# Mutating an antibody Fv against a bacterial M48 family peptidase

A loop tyrosine stands out in this site on a bacterial M48 family peptidase. The starting antibody's CDR-H3 both packs against it and hydrogen bonds to its backbone, while acidic helical residues nearby supply salt bridges. All structures and binding effects here are computed, not measured.

Target: MARRKRQRRTVYIGEQRWKITRARLRGIYGDCNYATRTIRLHGGLRGVDLLDTLIHELIHARWPDLSEDAVVEFSETLSAVLDAEGFRHAEDQEE

Starting Fv: VH: EVQLVESGGGVVQPGGSLRLSCAASGFTFYLAPMSWIRQAPGKGLEWVSGINGNGSTTYYRDSVKGRFTISRDNSRKTLYLQMNSLRAEDTAVYYCARANKFSGMIFVFAYWGQGTTVTVSS VL: DIVMTQTPLSLPVTPGEPASISCRSNQDLVASNGNNGLEWYLQKPGQSPRLLIYKASNRRSGVPDRFSGSGAGTDFTLRISRVEAEDVGVYYCMQSLEVPPTFGQGTKVDIK

Predicted starting complex, target first:
């Protein structure tokens, strides 16, 4: 049950349907593909690094014109707040 | 304001040791990948070592593997470089750098300290 | 290790004129998302390096519009459309795709 929900997730971003998936990635932790409306996250990411990368790509998907500095700033703030509030990825709670 | 302040440089003889420190402020330190980058006198930039946010993954250029150890103390917001078995070729200004995850890249160095000078001479 | 080669190594310029710096890699710098892991830094005299361009063509916030990056694969260019006196220094390209990240030799830009 829990393992299957980590394979793929569909969400709405700006009234568009997007997929979020884990993948083997070279040179990057994550990306945002507008043509396929797919966010990919490096399969090796864990913990708050996964949270930060996910938030980073969600912001890019919604507002592709934001500067990288703005995206990094907001992603770090949101990740730090959610981490401090105790939000954890399900994989981080396994065994 | 992002600030990175290096310290711990000095003059040592070949075979000696130094520990560099980089005090960080103005950002969420434990989320940021960090690196040491050096510049020998009159020469270009050379990446030395890197470490991810929680410290679980470290990287080294081949010429320093086994001699240098990168580490971080996230509670003190400090990055370290322990340098052992120093050689004349390690003489350089050592910069502390923070990487930003620009489009998922982890080696884009958006912030740099002012550097600390290491001199290895007999 | 990916080798980065800059040309020219020394570039005397006249203020108000354009300048271009070439950076070539011995391997393709294309990441899984099609972006190029190529950055440009400026080190002004007596200062630490400063990030100008990331992903080959994206200008860092606060960097003047006269700086632009282009290229893909193995061949990249930094352009300064109208050189100003404050643009003097050493320009470095760097690949960020693979460990170890590697820099070009630097291009020293000076006023004639």
């Amino acid at each position: 049950m829990a393992r299957r929900k980590r394979q793929r997730r569909t969400v709405y971003i700006g009234e568009q349907r997007w997929k979020i998936t884990r993948a083997r990635l070279r040179g990057i932790y994550g990306d945002c593909n507008y043509a396929t409306r797919t966010i990919r996250l490096h399969g090796g990411l864990r913990g708050v690094d996964l949270l930060d990368t996910l938030i980073h790509e969600l912001i890019h998907a919604r507002w592709p014109d934001l500067s990288e500095d703005a995206v990094v700033e907001f992603s770090e703030t949101l990740s730090a707040v959610l981490d401090a509030e105790g939000f954890r990825h399900a994989e981080d709670q396994e065994e | 304001e992002v600030q990175l302040v290096e310290s711990g440089g000095g003059v040592v003889q070949p075979g000696g040791s130094l520990r560099l420190s980089c005090a960080a402020s103005g950002f969420t330190f434990y989320l940021a990948p960090m690196s040491w980058i050096r510049q020998a006198p009159g020469k270009g930039l050379e990446w030395v070592s890197g470490i991810n946010g929680n410290g679980s993954t470290t990287y080294y250029r081949d010429s320093v593997k086994g001699r240098f150890t990168i580490s971080r103390d996230n509670s003190r917001k400090t990055l370290y470089l322990q340098m052992n078995s120093l050689r004349a070729e390690d003489t350089a200004v050592y910069y502390c750098a923070r990487a930003n995850k620009f489009s998922g890249m982890i080696f884009v160095f958006a912030y740099w300290g002012q550097g600390t000078t290491v001199t290895v001479s007999s | 290790d990916i080798v980065m080669t800059q040309t020219p190594l020394s570039l005397p310029v006249t203020p108000g004129e354009p300048a271009s710096i070439s950076c070539r890699s011995n391997q393709d710098l294309v990441a899984s998302n099609g972006n190029n892991g190529l950055e440009w830094y400026l080190q002004k005299p007596g200062q630490s390096p400063r990030l100008l361009i990331y992903k080959a063509s994206n200008r860092r916030s606060g960097v003047p519009d006269r700086f632009s990056g282009s290229g893909a694969g193995t061949d990249f260019t930094l352009r300064i459309s109208r050189v100003e006196a404050e643009d003097v220094g050493v320009y470095y390209c760097m690949q960020s795709l693979e460990v170890p990240p590697t820099f070009g030799q630097g291009t020293k830009v000076d006023i004639k």

Numbering is sequential along each chain. Binder residues are marked VH or VL, and unmarked residues are the target's. The baseline is the best design so far.

## Design 1

With VH serine 103 to glycine and VL leucine 97 to phenylalanine, predicted binding is about level with the baseline, so neither is kept. VH Gly103 retains the backbone hydrogen bond to Glu68 but loses the side-chain one. VL Phe97 still packs against Arg26, while CDR-L1 loses backbone bonds to Arg26 and Arg40.

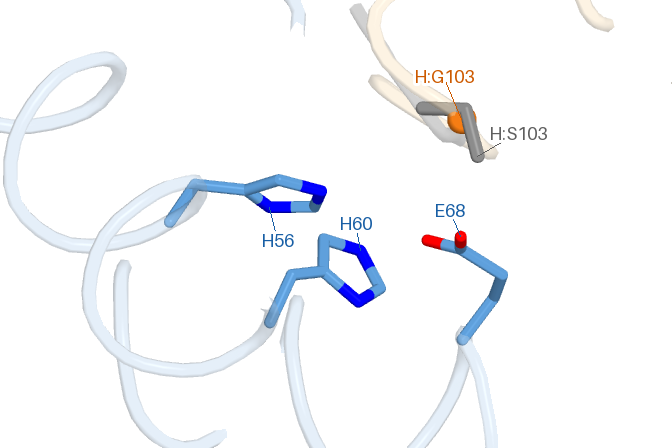
VH serine 103 (gray) to glycine (orange), with target His56, His60 and Glu68 in blue. Dashes in these pictures mark polar contacts in a single prediction; the text counts only contacts that most of the models share.

## Design 2

With VH proline 33 to glutamate and VL alanine 31 to leucine, modelled recognition is better. VH Glu33 packs and hydrogen bonds with Tyr29, where proline made no lasting contact, and VL Leu31 rests against Gly27 and Ile28. Fuller coverage of this loop probably helps. Both carry forward.

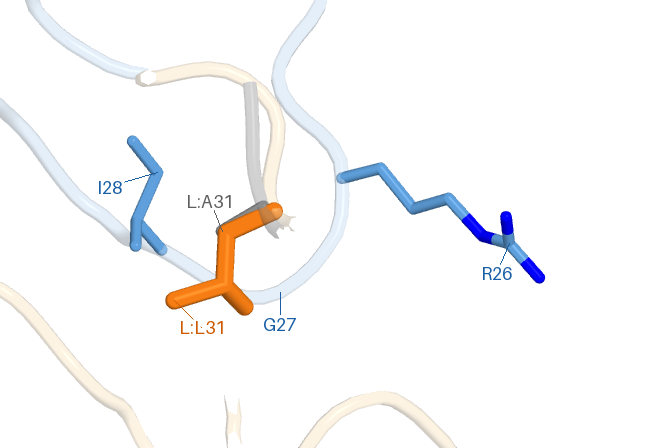
VL alanine 31 to leucine, beside target Arg26, Gly27 and Ile28.

## Design 3

For VH leucine 31 to isoleucine plus VL tyrosine 54 to arginine, estimated affinity is below the baseline's. VH Ile31 keeps leucine's partners. In the framework, VL Arg54 trades Glu68 packing for a salt bridge to Asp69, but VL Arg60 loses its own, so the bridge apparently just moves.

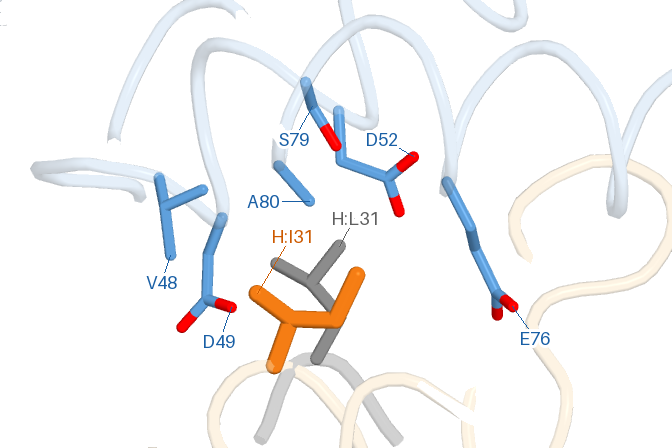
VH leucine 31 to isoleucine, near target Val48 and Glu76.

## Design 4

The model says VH leucine 31 to threonine with VL leucine 97 to asparagine weakens the interface. The shorter VH Thr31 reaches Val48 but not Glu76, and VL Asn97 swaps packing on Arg26 for a hydrogen bond. Lost nonpolar contact is a plausible cause.

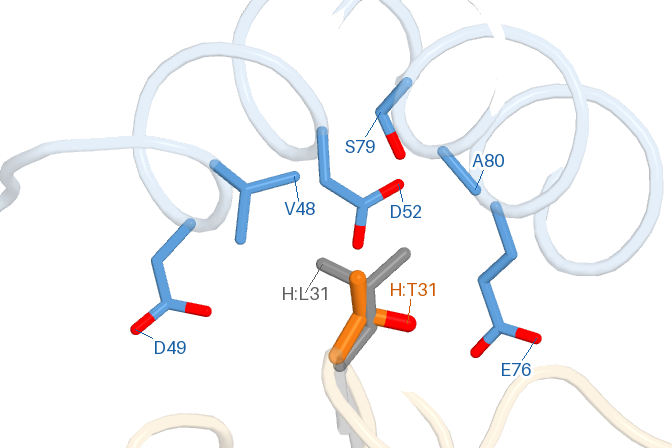
VH leucine 31 to threonine, near target Val48 and Glu76.

## Design 5

VH tyrosine 30 to phenylalanine with VH isoleucine 106 to methionine is predicted to be roughly neutral. Lacking a hydroxyl, VH Phe30 gives up the Asp83 hydrogen bond but adds packing on Ala80. VH Met106 covers Gly27 through Tyr29 as isoleucine does. The baseline stays.

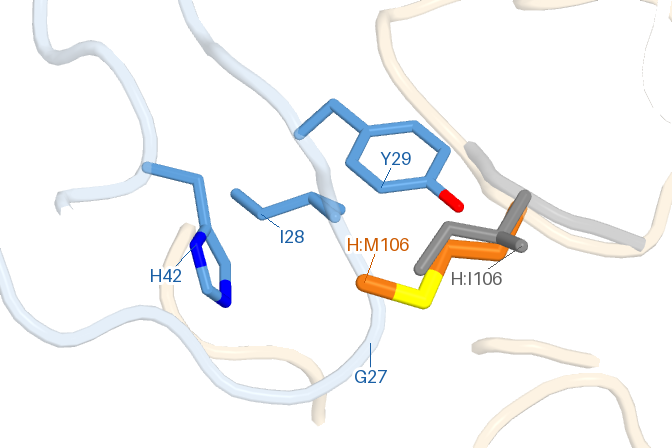
VH isoleucine 106 to methionine, beside target Gly27, Ile28 and Tyr29.

## Design 6

With VH tyrosine 30 to histidine and VH glycine 104 to tyrosine, predicted binding is sharply down. VH His30 loses the Val48 packing and Asp83 bond. VH Tyr104 meets Asp31 but forfeits the backbone pairing with Tyr29. Neighbouring CDR-H3 contacts go too, suggesting the ring displaces that loop.

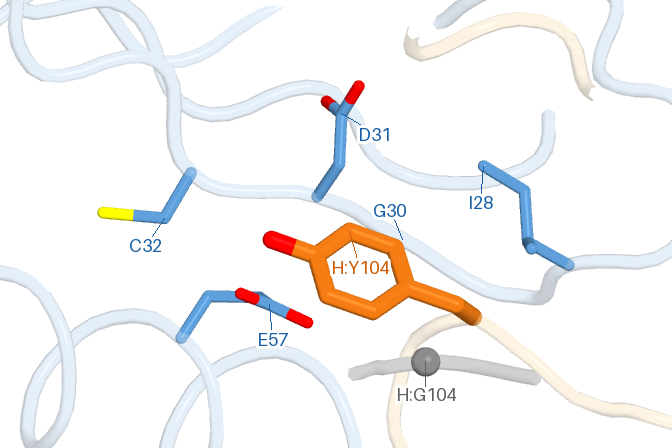
VH glycine 104 to tyrosine, near target Gly30, Asp31 and Glu57.

## Design 7

In the variant with VH tyrosine 30 to histidine and VL leucine 31 to threonine, computed recognition is poorer. VL Thr31 keeps leucine's partners, but VH His30 only grazes Ala80 and Asp83. Losing tyrosine's contacts may outweigh gains elsewhere, including a salt bridge from VL Asp28 to Arg26.

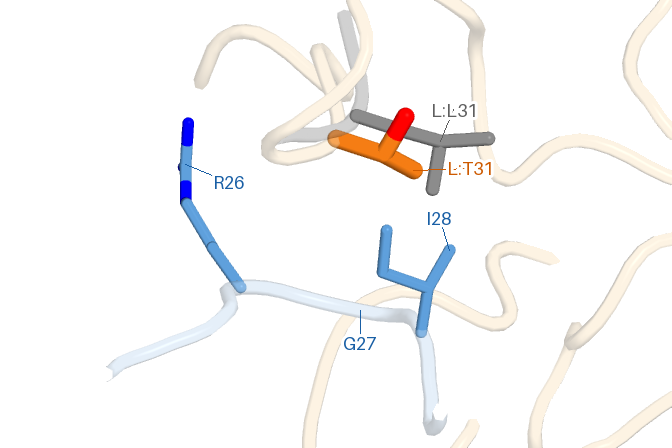
VL leucine 31 to threonine, beside target Arg26, Gly27 and Ile28.

## Design 8

For VH serine 103 to glycine plus VH methionine 105 to glycine, estimated affinity is higher than the baseline's. The serine's side-chain bond to Glu68 disappears, and VH position 105 only brushes the target either way. The contacts don't explain the gain, though glycines may ease backbone strain. Both are kept.

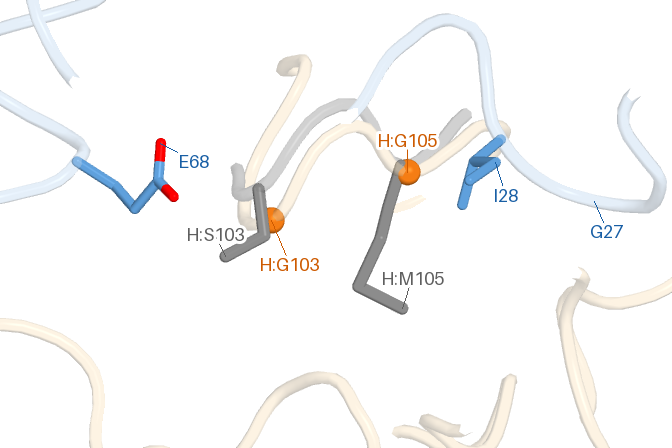
VH serine 103 and methionine 105 to glycine, with target Gly27, Ile28 and Glu68.

## Design 9

The model says VH asparagine 100 to alanine with VH isoleucine 106 to phenylalanine strengthens the interface. VH Ala100 packs against Val72, which asparagine hardly reaches, and VH Phe106 still covers Gly27 through Tyr29. A methyl group should suit valine, though either mutation could be responsible. Both join the baseline.

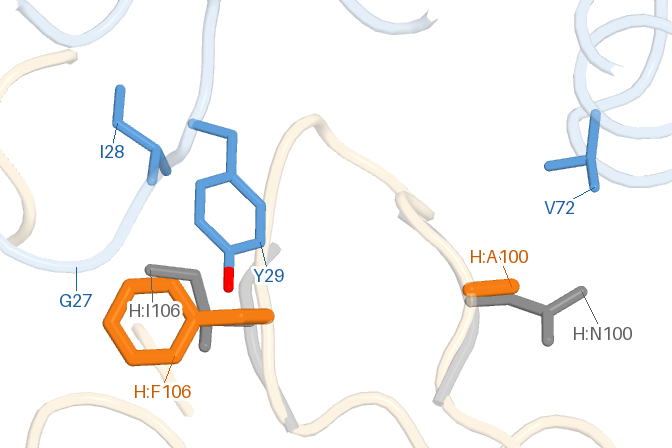
VH asparagine 100 to alanine and isoleucine 106 to phenylalanine, with target Ile28, Tyr29 and Val72.

## Design 10

VH phenylalanine 102 to methionine with VL leucine 97 to aspartate is expected to give a much worse binder. Both VH Met102 and VH Ala100 lose touch with Val72. VL Asp97 replaces packing on Arg26 with a salt bridge, which may not repay the cost of shedding water.

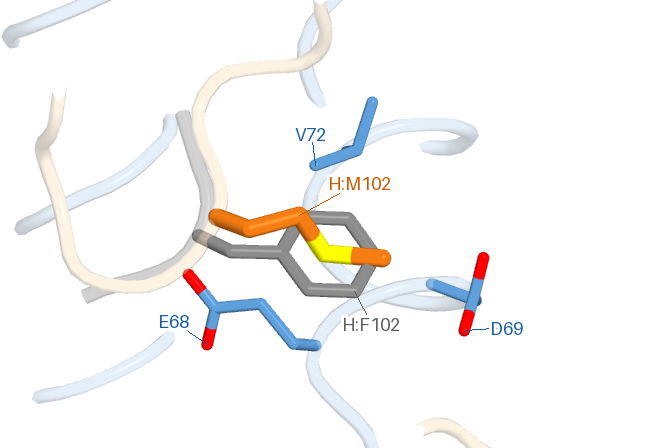
VH phenylalanine 102 to methionine, beside target Glu68, Asp69 and Val72.

## Design 11

With VH glycine 104 to asparagine and VL glutamate 98 to aspartate, predicted binding is down. VH Asn104 keeps the Tyr29 pairing and adds hydrogen bonds to Gly30 and Glu57. However, the shorter VL Asp98 loses the Arg26 salt bridge, VH Glu33 stops packing on Tyr29, and VH Ala100 leaves Val72.

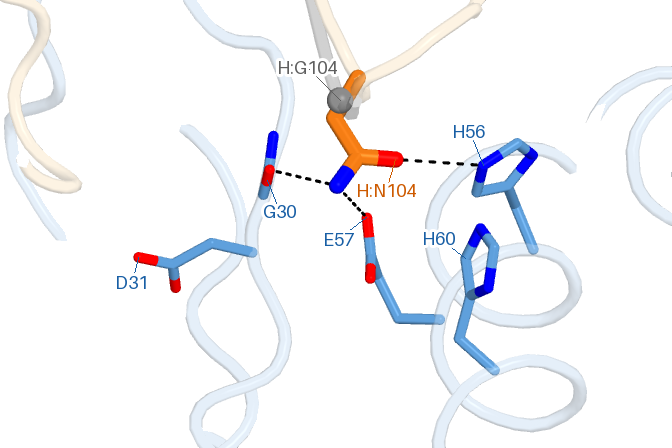
VH glycine 104 to asparagine, near target Gly30, His56 and Glu57.

## Design 12

With VH phenylalanine 102 to glycine and VL serine 61 to valine, modelled recognition is far poorer. VL position 61 stays at the fringe of the interface, so the likelier cause is removing the ring that spans Glu68, Asp69 and Val72.

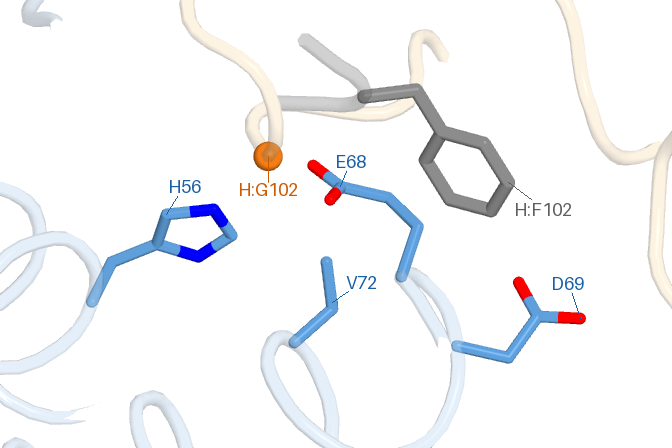
VH phenylalanine 102 to glycine, with target Glu68, Asp69 and Val72.

## Design 13

For VL serine 32 to valine plus VL arginine 60 to aspartate, estimated affinity is far below the baseline's. VL Val32 packs against the target loop but loses serine's hydrogen bonds to Arg26 and Arg40. VL Asp60 puts a negative charge beside Asp69, probably turning a salt bridge into repulsion.

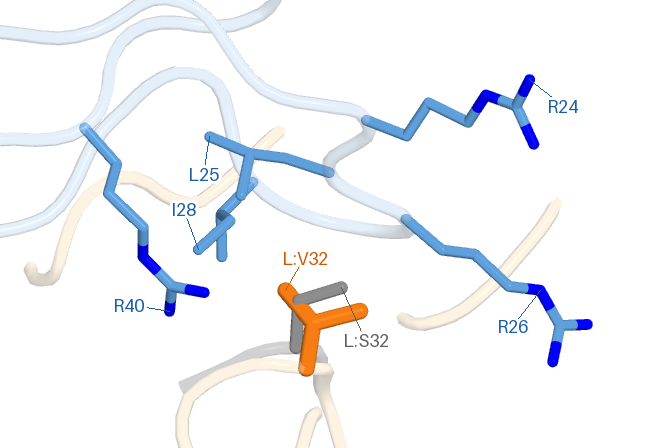
VL serine 32 to valine, near target Leu25, Arg26 and Arg40.

## Design 14

The model says VH phenylalanine 106 to methionine with VH tyrosine 111 to glutamine strengthens the interface. VH Met106 keeps the same loop partners, while VH Gln111 loses tyrosine's hydrogen bond to Asp69, so the contacts offer no clear reason. Both carry forward.

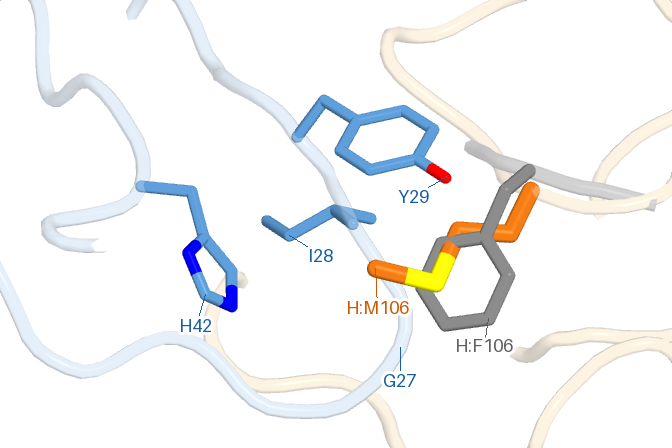
VH phenylalanine 106 to methionine, beside target Gly27, Ile28 and Tyr29.

## Design 15

VH glycine 104 to threonine with VH glycine 105 to threonine is expected to give a worse binder. VH Thr104 adds bonds to Gly30 and Glu57, and VH Thr105 contributes little contact. Meanwhile VH Ala100 leaves Val72 and VH Met106 leaves Ile28, perhaps because branched side chains reshape CDR-H3.

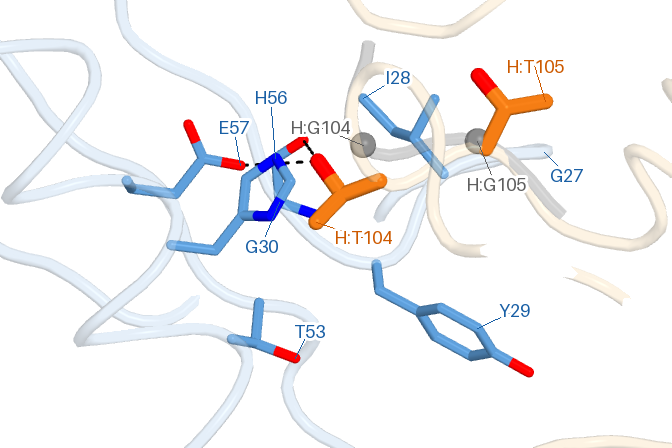
VH glycines 104 and 105 to threonine, near target Tyr29, Gly30 and Glu57.

## Design 16

With VH glycine 103 to threonine and VL aspartate 28 to valine, predicted binding falls. The backbone bond to Glu68 survives, and VL Val28 loses only a glancing contact with Arg26. These changes explain little, though reduced flexibility or weaker charge attraction could contribute.

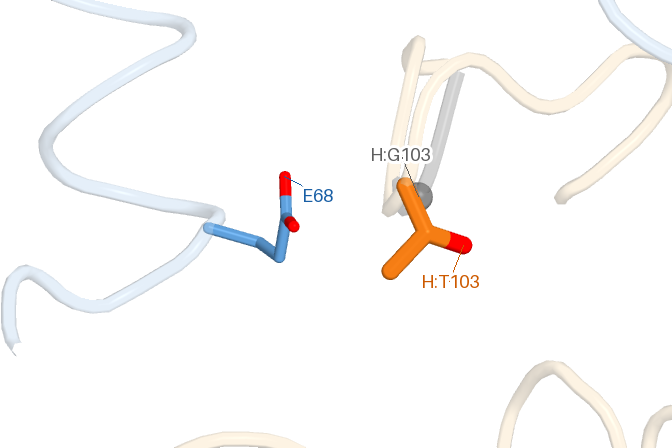
VH glycine 103 to threonine, beside target Glu68.

## Design 17

With VH tyrosine 30 to phenylalanine and VL arginine 60 to lysine, computed recognition is poorer. VH Phe30 again trades the Asp83 bond for Ala80 packing, VL Lys60 keeps the Asp69 bridge, and VH Ala100 slips off Val72. Design 5 tolerates this phenylalanine, which hints at the lysine without isolating it.

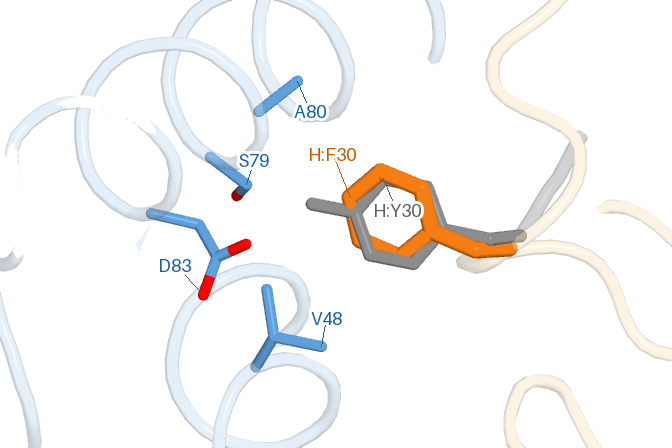
VH tyrosine 30 to phenylalanine, near target Val48, Ala80 and Asp83.

## What the predictions favor

Design 14 is the overall best, with a confidently modelled interface and far better predicted binding than the start.

Final Fv: VH: EVQLVESGGGVVQPGGSLRLSCAASGFTFYLAEMSWIRQAPGKGLEWVSGINGNGSTTYYRDSVKGRFTISRDNSRKTLYLQMNSLRAEDTAVYYCARAAKFGGGMFVFAQWGQGTTVTVSS VL: DIVMTQTPLSLPVTPGEPASISCRSNQDLVLSNGNNGLEWYLQKPGQSPRLLIYKASNRRSGVPDRFSGSGAGTDFTLRISRVEAEDVGVYYCMQSLEVPPTFGQGTKVDIK

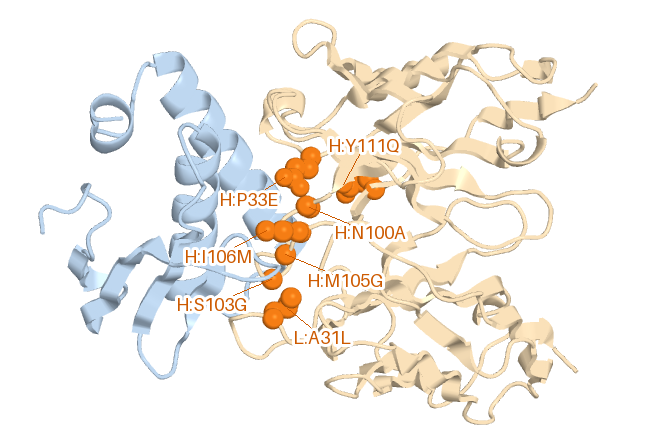
The final complex, with the target pale blue, the binder pale orange and side chains that differ from the start as orange spheres.

Because the mutations come in pairs, preferences at single positions are inferences. Along the target loop from Leu25 to Tyr29, the predictions favor hydrophobic cover from VL Leu31, VL Leu97 and VH Met106, plus hydrogen bonds from VH Glu33, the small VL Ser32 and the backbone of VH Gly104.

On the helices, they favor aromatic VH Phe102 and small VH Ala100 against Val72, with VH Tyr30 and VH Leu31 over Val48. VL Tyr54 lies against Glu68, and positive VL Arg60 pairs with Asp69. VH Arg98 and VH Lys101 form salt bridges to Glu76 and Asp52, although neither is ever varied.

The predictions also favor glycine at VH positions 103 to 105. They argue against removing the VH Phe102 ring, putting histidine at VH position 30, facing Asp69 with another acid, or adding polar contacts at the expense of existing packing.